The target was a CdiI immunity protein domain-containing protein from an unclassified Streptomyces.

Target sequence: MATELTGTTALDQCLNNLRDIYFKMMEPPGLRKYFYDEVPCPEAEIERDRVLLLAETLADVLETGLMTTRRIPDTESVGDWRDYCLFIRRHSPVVRDLLVEHPAWWPELRQLEEDECPALEPSSAPSPDDINA

Starting binder: QSKFFSMLRTFRRKLSALYSSLSKSNRKVLFRARQLFIRFLSDFDDDDDEEDLKEAFDRFLSFLEDIFKEFGLGDLFEKFFKSDQ

The predicted pose of the binder on its target:
């Protein structure tokens, strides 16, 4: 039976992709800081292009997950995915700059509203393991 | 060097544009293509020779083409990824 990918299966695939990106961030010399610690994109050409590639790929995964969450019930996993997207937007200057420079590339990620759940407690810095089912 | 990463960024953009244009029934090929691209990114080392990296990417593209053909999307793959005009 050739069917579309189900919403929960599609989100699981996004989580798997996110995990692979996270492991890439951890490889020496370590790129995690550009996404979690508000460190600006490096200026050196090779380092800059590597960080940009990873940032663009991360944004693709986050965007796909946000599109997927619109098609499934509002579960804890959906909320966790949205929280992670907001965390990255808050803590990654390179991702924020990409969203501003290319407003049509990731519309769901750019438009994601923080006030949809007012008075939310700040979460700790999440990892793919924190949102992996 | 920067040309290789720029080429990968261009491929990423094409894949994202394809995602925006595909029907819901074809989304399986996109999830698999993105997974394979992320795996490719995980497998290479920045210190590898640029010629070897380009050969590895060409092998990746050939493998991805076979997957698109499995979904009946070979013409779409040619249009989006093999056209550099």

All structures and binding effects described here were predicted by computer, and none was measured in an experiment.

The first mutant was Y19F + F37Y. The binder's Tyr19 lay against the target's Thr64 and Met67, while its Phe37 only grazed the target's Leu53 and Thr57. The pair was expected to hurt badly, and the starting design remained the baseline. No reliable bound arrangement emerged, so the loss of one hydroxyl could not be separated from the gain of another.

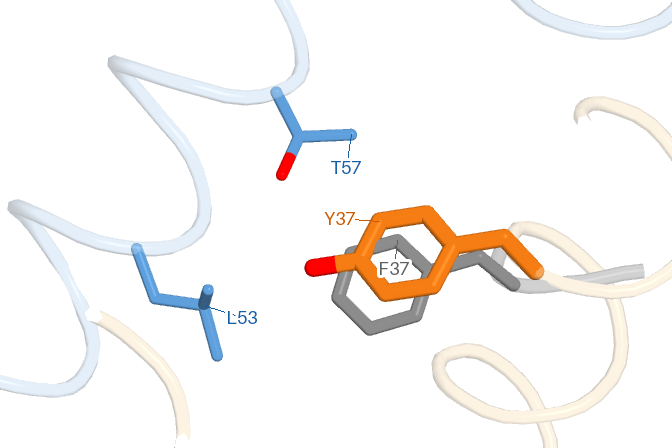
F37Y overlaid on the baseline's pose near the target's Leu53 and Thr57, with the old side chain gray, the new one orange and target residues blue. The close-ups each come from a single predicted structure, whose polar contacts are dashed; the description keeps to bonds found in a majority of the models.

R13L + Y19V changed the binder's Arg13, which rested on the target's Trp105, along with Tyr19 at the target's Thr64 and Met67. This mutant came out far behind in the prediction. Its placement was uncertain, but both new side chains were shorter and may have failed to reach their partners.

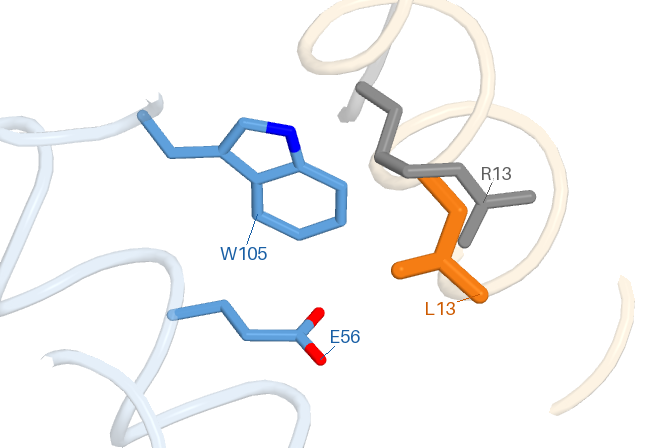
R13L beside the target's Glu56 and Trp105.

R12Q altered a binder arginine that packed against the target's Glu56 and Asp60 and formed salt bridges with both. The mutant was expected to be a much weaker binder. It could not be placed with confidence. Glutamine can hydrogen-bond but carries no charge, so this acidic patch probably needed a positive partner.

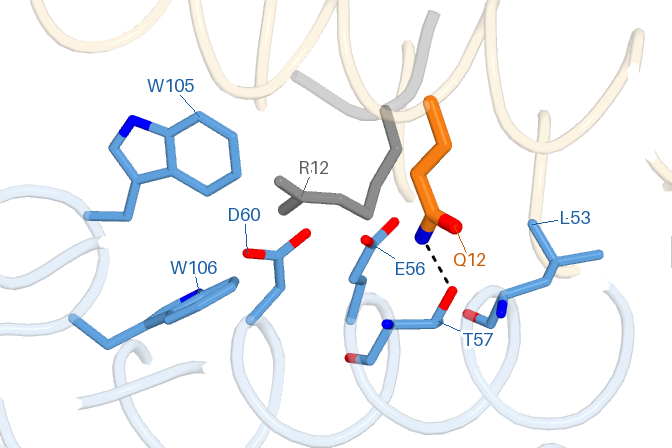
R12Q with the target's Leu53, Glu56, Thr57, Asp60, Trp105 and Trp106.

F37K replaced the binder ring that brushed the target's Leu53 and Thr57. In the prediction it fell far behind, with no dependable pose. A charge may have been unwelcome beside the target's leucine, or the ring may have supported the binder's own fold.

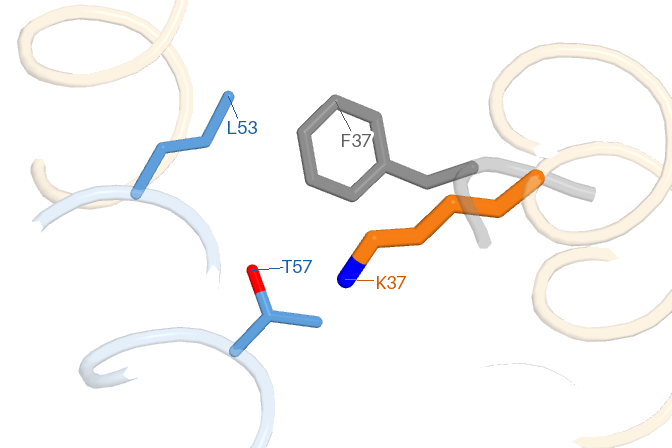
F37K overlaid on the baseline's pose, next to the target's Leu53 and Thr57.

R34Q came at a position in the binder's second helix where arginine packed against the target's Asp60 and hydrogen-bonded to its Thr64. The swap was expected to help greatly, and the mutant became the baseline. Gln34 made only light contact with the target's Asn17, Asp60, Val61 and Thr64. Elsewhere, the binder's Asp46 gained a salt bridge to the target's Lys24, and its Phe5 lost contact with the target's Leu53. A smaller, neutral residue may have let the helix settle better, although the local contacts did not explain so large a gain.

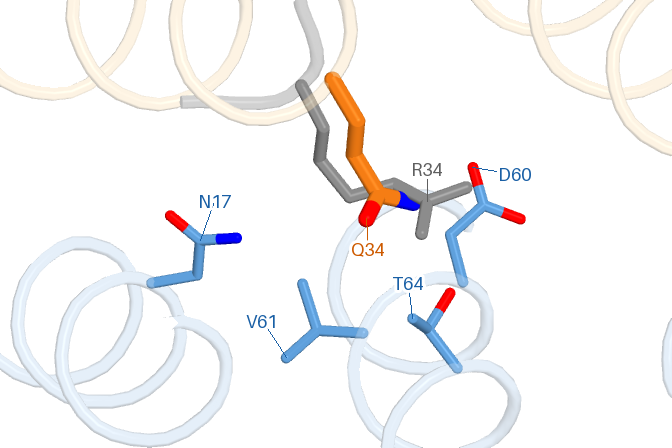
R34Q among the target's Asn17, Asp60, Val61 and Thr64.

In Q35T + I38V + S62D, the binder's Gln35 had skimmed the target's Asn17, and Ile38 had packed against the target's Asn17, Asp20, Ile21 and Thr57. Ser62, in the binder's third helix, had no lasting contact. The trio came out ahead in the prediction and was carried forward. Thr35 packed against the target's Gln13 and Asn17 and hydrogen-bonded to the latter. Val38 kept its predecessor's partners except Thr57, Asp62 stayed off the interface, and Gln34 now packed against the target's Asp60 and Val61. Shorter side chains perhaps allowed a closer fit, but no single swap could be credited.

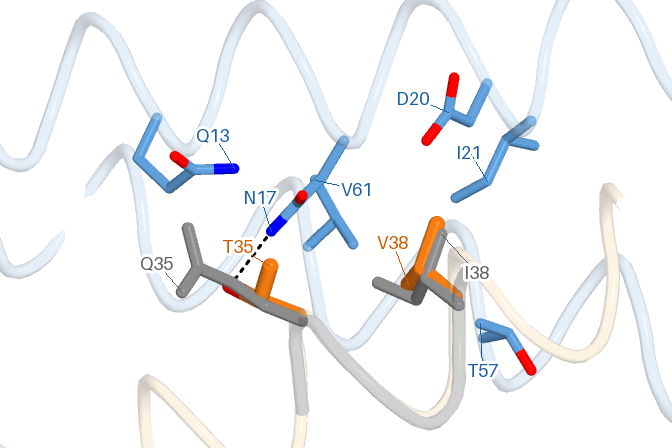
I38V and Q35T facing the target's Gln13, Asn17, Asp20, Ile21, Thr57 and Val61.

F5L changed a ring in the binder's first helix that lay against the target's Asp49 and Arg50. A much weaker binder was expected. Leu5 touched only Asp49, the binder's Arg12 stopped packing against the target's Asp60, and the salt bridge to the target's Lys24 disappeared. Leucine probably could not replace the broad, flat surface that phenylalanine offered to Arg50.

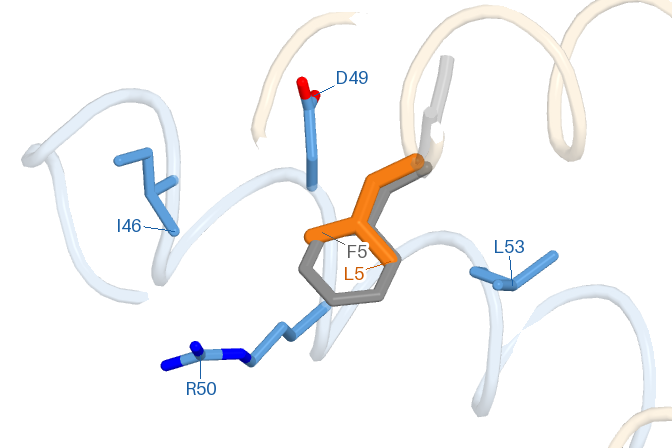
F5L near the target's Ile46, Asp49, Arg50 and Leu53.

S2D + Q34M involved two polar binder residues. Ser2 touched the target's Ile46 and hydrogen-bonded to its Asp49, while Gln34 packed against the target's Asp60 and Val61 and hydrogen-bonded to its Thr64. Together the swaps were expected to hurt severely. Both new residues kept the packing but lost the hydrogen bonds, and the binder's Lys24 came near the target's like-charged Arg71. Placing Asp2 beside an acidic stretch of the target may have added repulsion.

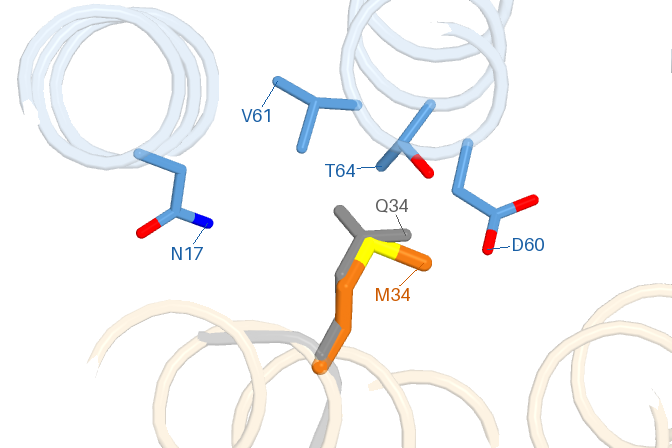
Q34M with the target's Asn17, Asp60, Val61 and Thr64.

Q34A + R39Y + L41F changed the same glutamine and two more residues of the binder's second helix. Arg39 formed a salt bridge with the target's Asp20, and Leu41 packed against the target's Leu53 and Thr57, with a backbone hydrogen bond to its Lys24. The prediction put this mutant far behind and gave no trustworthy pose. Lost polar contacts or crowding by the new rings could each have been responsible.

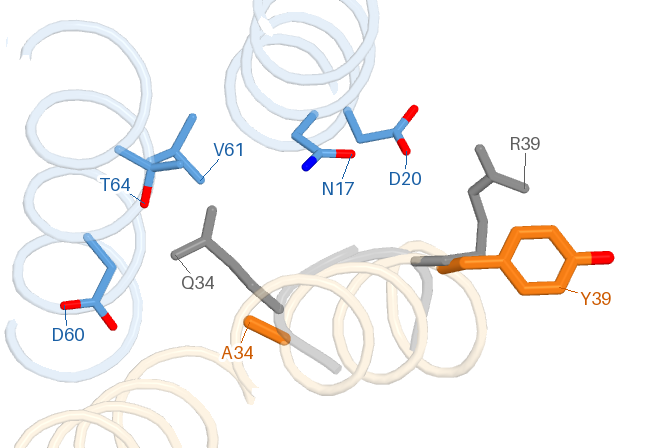
Q34A and R39Y overlaid on the baseline's pose, with the target's Asn17, Asp20, Asp60, Val61 and Thr64.

F44L + L61V paired a binder loop residue, whose backbone hydrogen-bonded to the target's Lys24, with a third-helix residue that made no persistent contact. This mutant was expected to be a stronger binder and took over as the baseline. Leu44 kept the backbone bond and Val61 remained off the interface. The contacts left the gain unexplained, though packing within the binder may have changed.

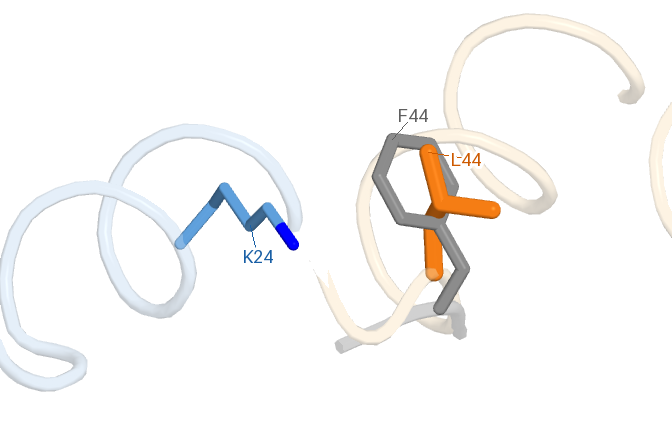
F44L beside the target's Lys24.

S6K lengthened a binder residue that only just reached the target's Asp49. It came out about level in the prediction and was not kept. Lys6 formed salt bridges with the target's Glu45 and Asp49, but both it and the binder's Arg9 now sat near the target's Arg48. Attraction and repulsion may have roughly cancelled.

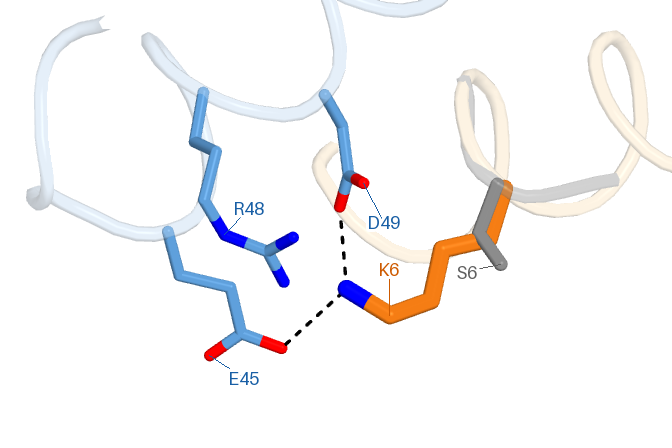
S6K near the target's Glu45, Arg48 and Asp49.

R12Q + Y19I + K69E combined the binder's Arg12, bridged to the target's Glu56 and Asp60, with Tyr19 on the target's Met67 and Lys69, which had no regular partner. The combination was expected to hurt a great deal. Gln12 hydrogen-bonded to the target's Thr57 and Leu53 backbone and still touched its Glu56, but both salt bridges were gone. Ile19 only grazed the target's Thr64 and Met67, and Glu69 made no lasting contact. The result agreed with R12Q alone, suggesting that neutral hydrogen bonds were a poor substitute for the charge.

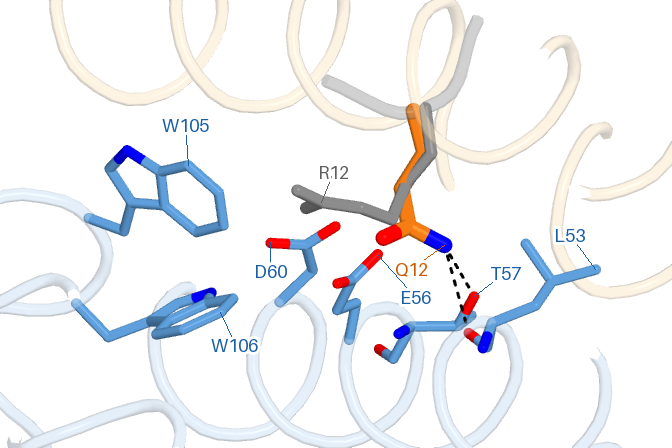
R12Q amid the target's Leu53, Glu56, Thr57, Asp60, Trp105 and Trp106.

For S2H + L8Y + F31M, the binder's Ser2 had hydrogen-bonded to the target's Glu45 and touched its Ile46. Leu8 had rested on the target's Leu53, and Phe31 on its Ala10, Gln13, Cys14 and Thr64. The mutant trailed far behind in the prediction, and its position on the target was unresolved. Losing the broadly packed ring at 31 was one plausible cause, and extra bulk at 8 another.

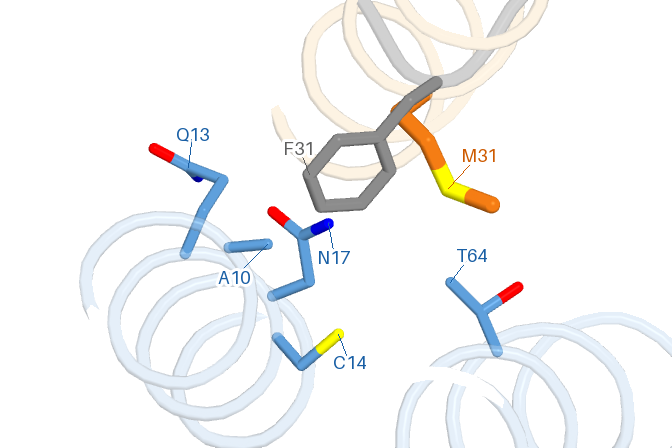
F31M overlaid on the baseline's pose, among the target's Ala10, Gln13, Cys14, Asn17 and Thr64.

S16T + K24E changed the binder's Ser16, which hydrogen-bonded to the target's Asp60, and the binder's Lys24, which had no stable contact. The result was expected to be a far weaker binder. Thr16 kept the hydrogen bond and Glu24 gained a salt bridge with the target's Arg71. However, the binder's Asp46 lost its bridge to the target's Lys24 and its packing against Arg50, and Ser2 left the target's Ile46. A small shift of the whole binder may have cost more than the new bridge supplied.

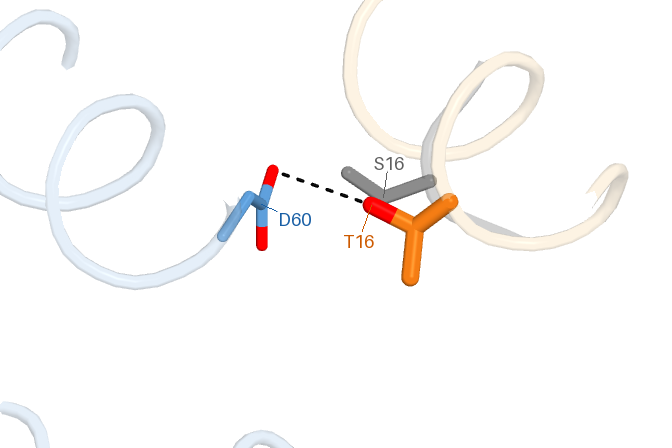
S16T next to the target's Asp60.

R27Q neutralized a second-helix residue of the binder that had no consistent contact with the target. It was expected to make little difference, and the baseline stood. Gln27 just reached the target's Arg71, while the binder's Arg12 lost its packing against the target's Asp60. Position 27 seemed too peripheral to matter much.

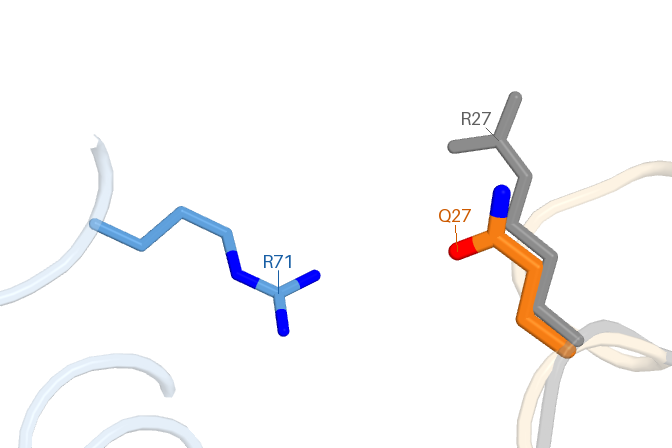
R27Q near the target's Arg71.

R12A + S42A + L44V shortened three binder residues: the arginine paired with the target's Glu56 and Asp60, a serine touching its Asp20, and the loop leucine whose backbone bonded to its Lys24. These swaps were expected to hurt heavily. No convincing pose was found. Removing the charge at 12 was the likeliest cause given R12Q, though the other two swaps could have contributed.

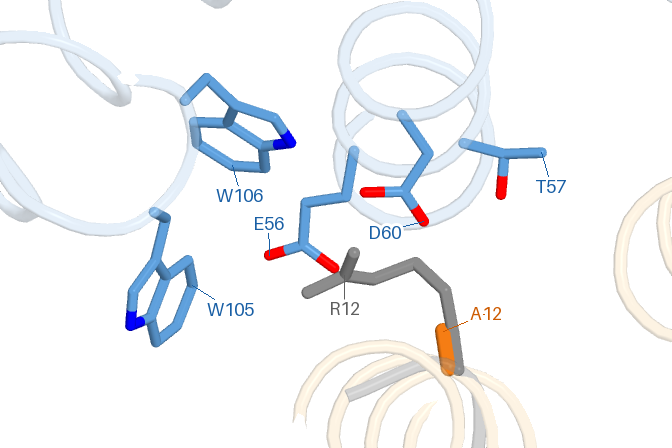
R12A overlaid on the baseline's pose, with the target's Glu56, Thr57, Asp60, Trp105 and Trp106.

F5N + Y19S + L44Q put polar residues in place of the binder's Phe5, on the target's Asp49 and Arg50, Tyr19, on its Met67, and Leu44, bonded to its Lys24. This mutant ended up well behind in the prediction. Asn5 touched the target's Leu53 instead, Ser19 lost contact, and Gln44 retained the backbone bond. The binder's Ser16 and Asp46 also lost their links to the target's Asp60 and Lys24, respectively. Removing both rings probably loosened the two ends of the first helix.

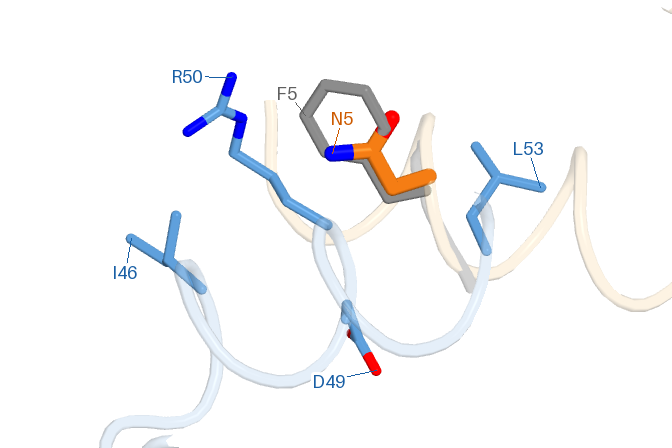
F5N with the target's Ile46, Asp49, Arg50 and Leu53.

F5W + V38L enlarged the binder's Phe5, against the target's Asp49 and Arg50, and Val38, against its Asn17 and Ile21. The pair was expected to give a much weaker binder. Both kept their partners, with Trp5 also reaching the target's Leu53 and Leu38 its Thr57 and Val61. Meanwhile, the binder's Phe37 lost contact with the target's Thr57, and its Arg9 approached the target's Arg48. The added bulk may have disturbed the fit despite touching more of the target.

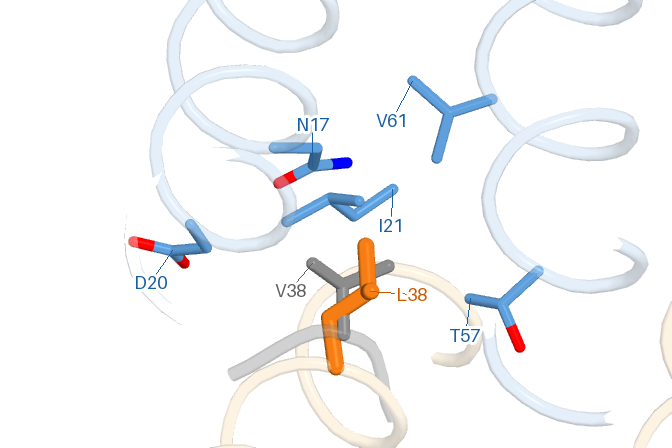
V38L among the target's Asn17, Asp20, Ile21, Thr57 and Val61.

S2R + Q34H + S42Y altered the binder's Ser2, at the target's Glu45 and Ile46, Gln34, at its Asp60 and Thr64, and Ser42, at its Asp20. The mutant came out roughly even in the prediction and was not adopted. Arg2 only brushed the target's Ile46, His34 packed against its Asp60 and Val61, and Tyr42 against its Asp20 and Phe23. The hydrogen bonds from positions 2 and 34 were gone, so either they were dispensable or the new packing made up for them.

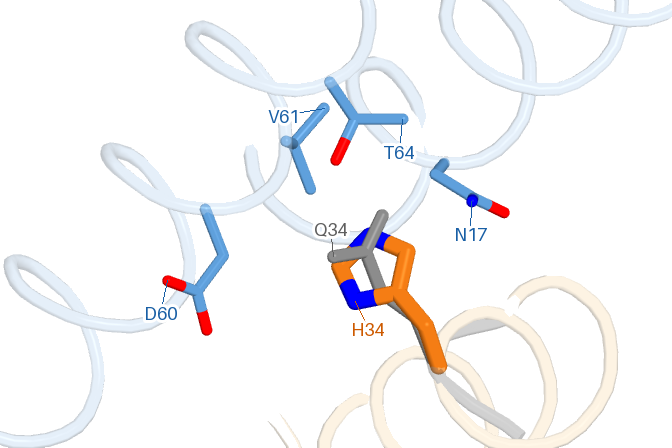
Q34H beside the target's Asn17, Asp60, Val61 and Thr64.

The best design overall carried R34Q + Q35T + I38V + F44L + L61V + S62D. It was expected to be a much stronger binder than the starting design, and its interface was modelled with confidence.

Final binder: QSKFFSMLRTFRRKLSALYSSLSKSNRKVLFRAQTLFVRFLSDLDDDDDEEDLKEAFDRFVDFLEDIFKEFGLGDLFEKFFKSDQ

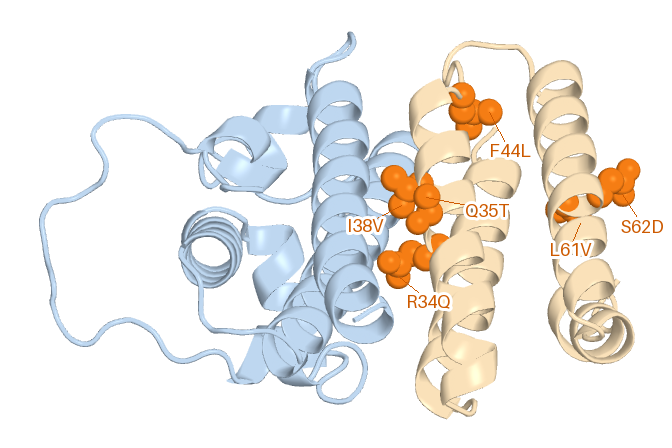
The whole final complex, with the target pale blue, the binder pale orange and the side chains that differ from the start as orange spheres.

The predictions favored a binder whose first helix met the target's acidic face with positive charge. The clearest case was Arg12, paired with the target's Glu56 and Asp60. The binder's Arg9 and Ser16 added polar contacts, while its Asp46 paired with the target's Lys24 and Arg50. Phenylalanine was preferred at binder position 5, against the target's Arg50, and at 37, by its Leu53 and Thr57. The binder's Leu8, Arg13, Tyr19, Phe31, Arg39 and Leu41 also carried the interface, but they were changed only in combinations, all predicted to be much weaker, so their individual worth remained uncertain.

Along the second helix, the predictions favored modest size: neutral glutamine over arginine at 34 and, as part of one combination, threonine at 35 and valine at 38 facing the target's Asn17. They argued against removing the charge at 12, shrinking the ring at 5, putting lysine at 37, or enlarging 5 and 38 together. Extra salt bridges at the edges brought no predicted gain when they came with a nearby like charge or with lost contacts elsewhere.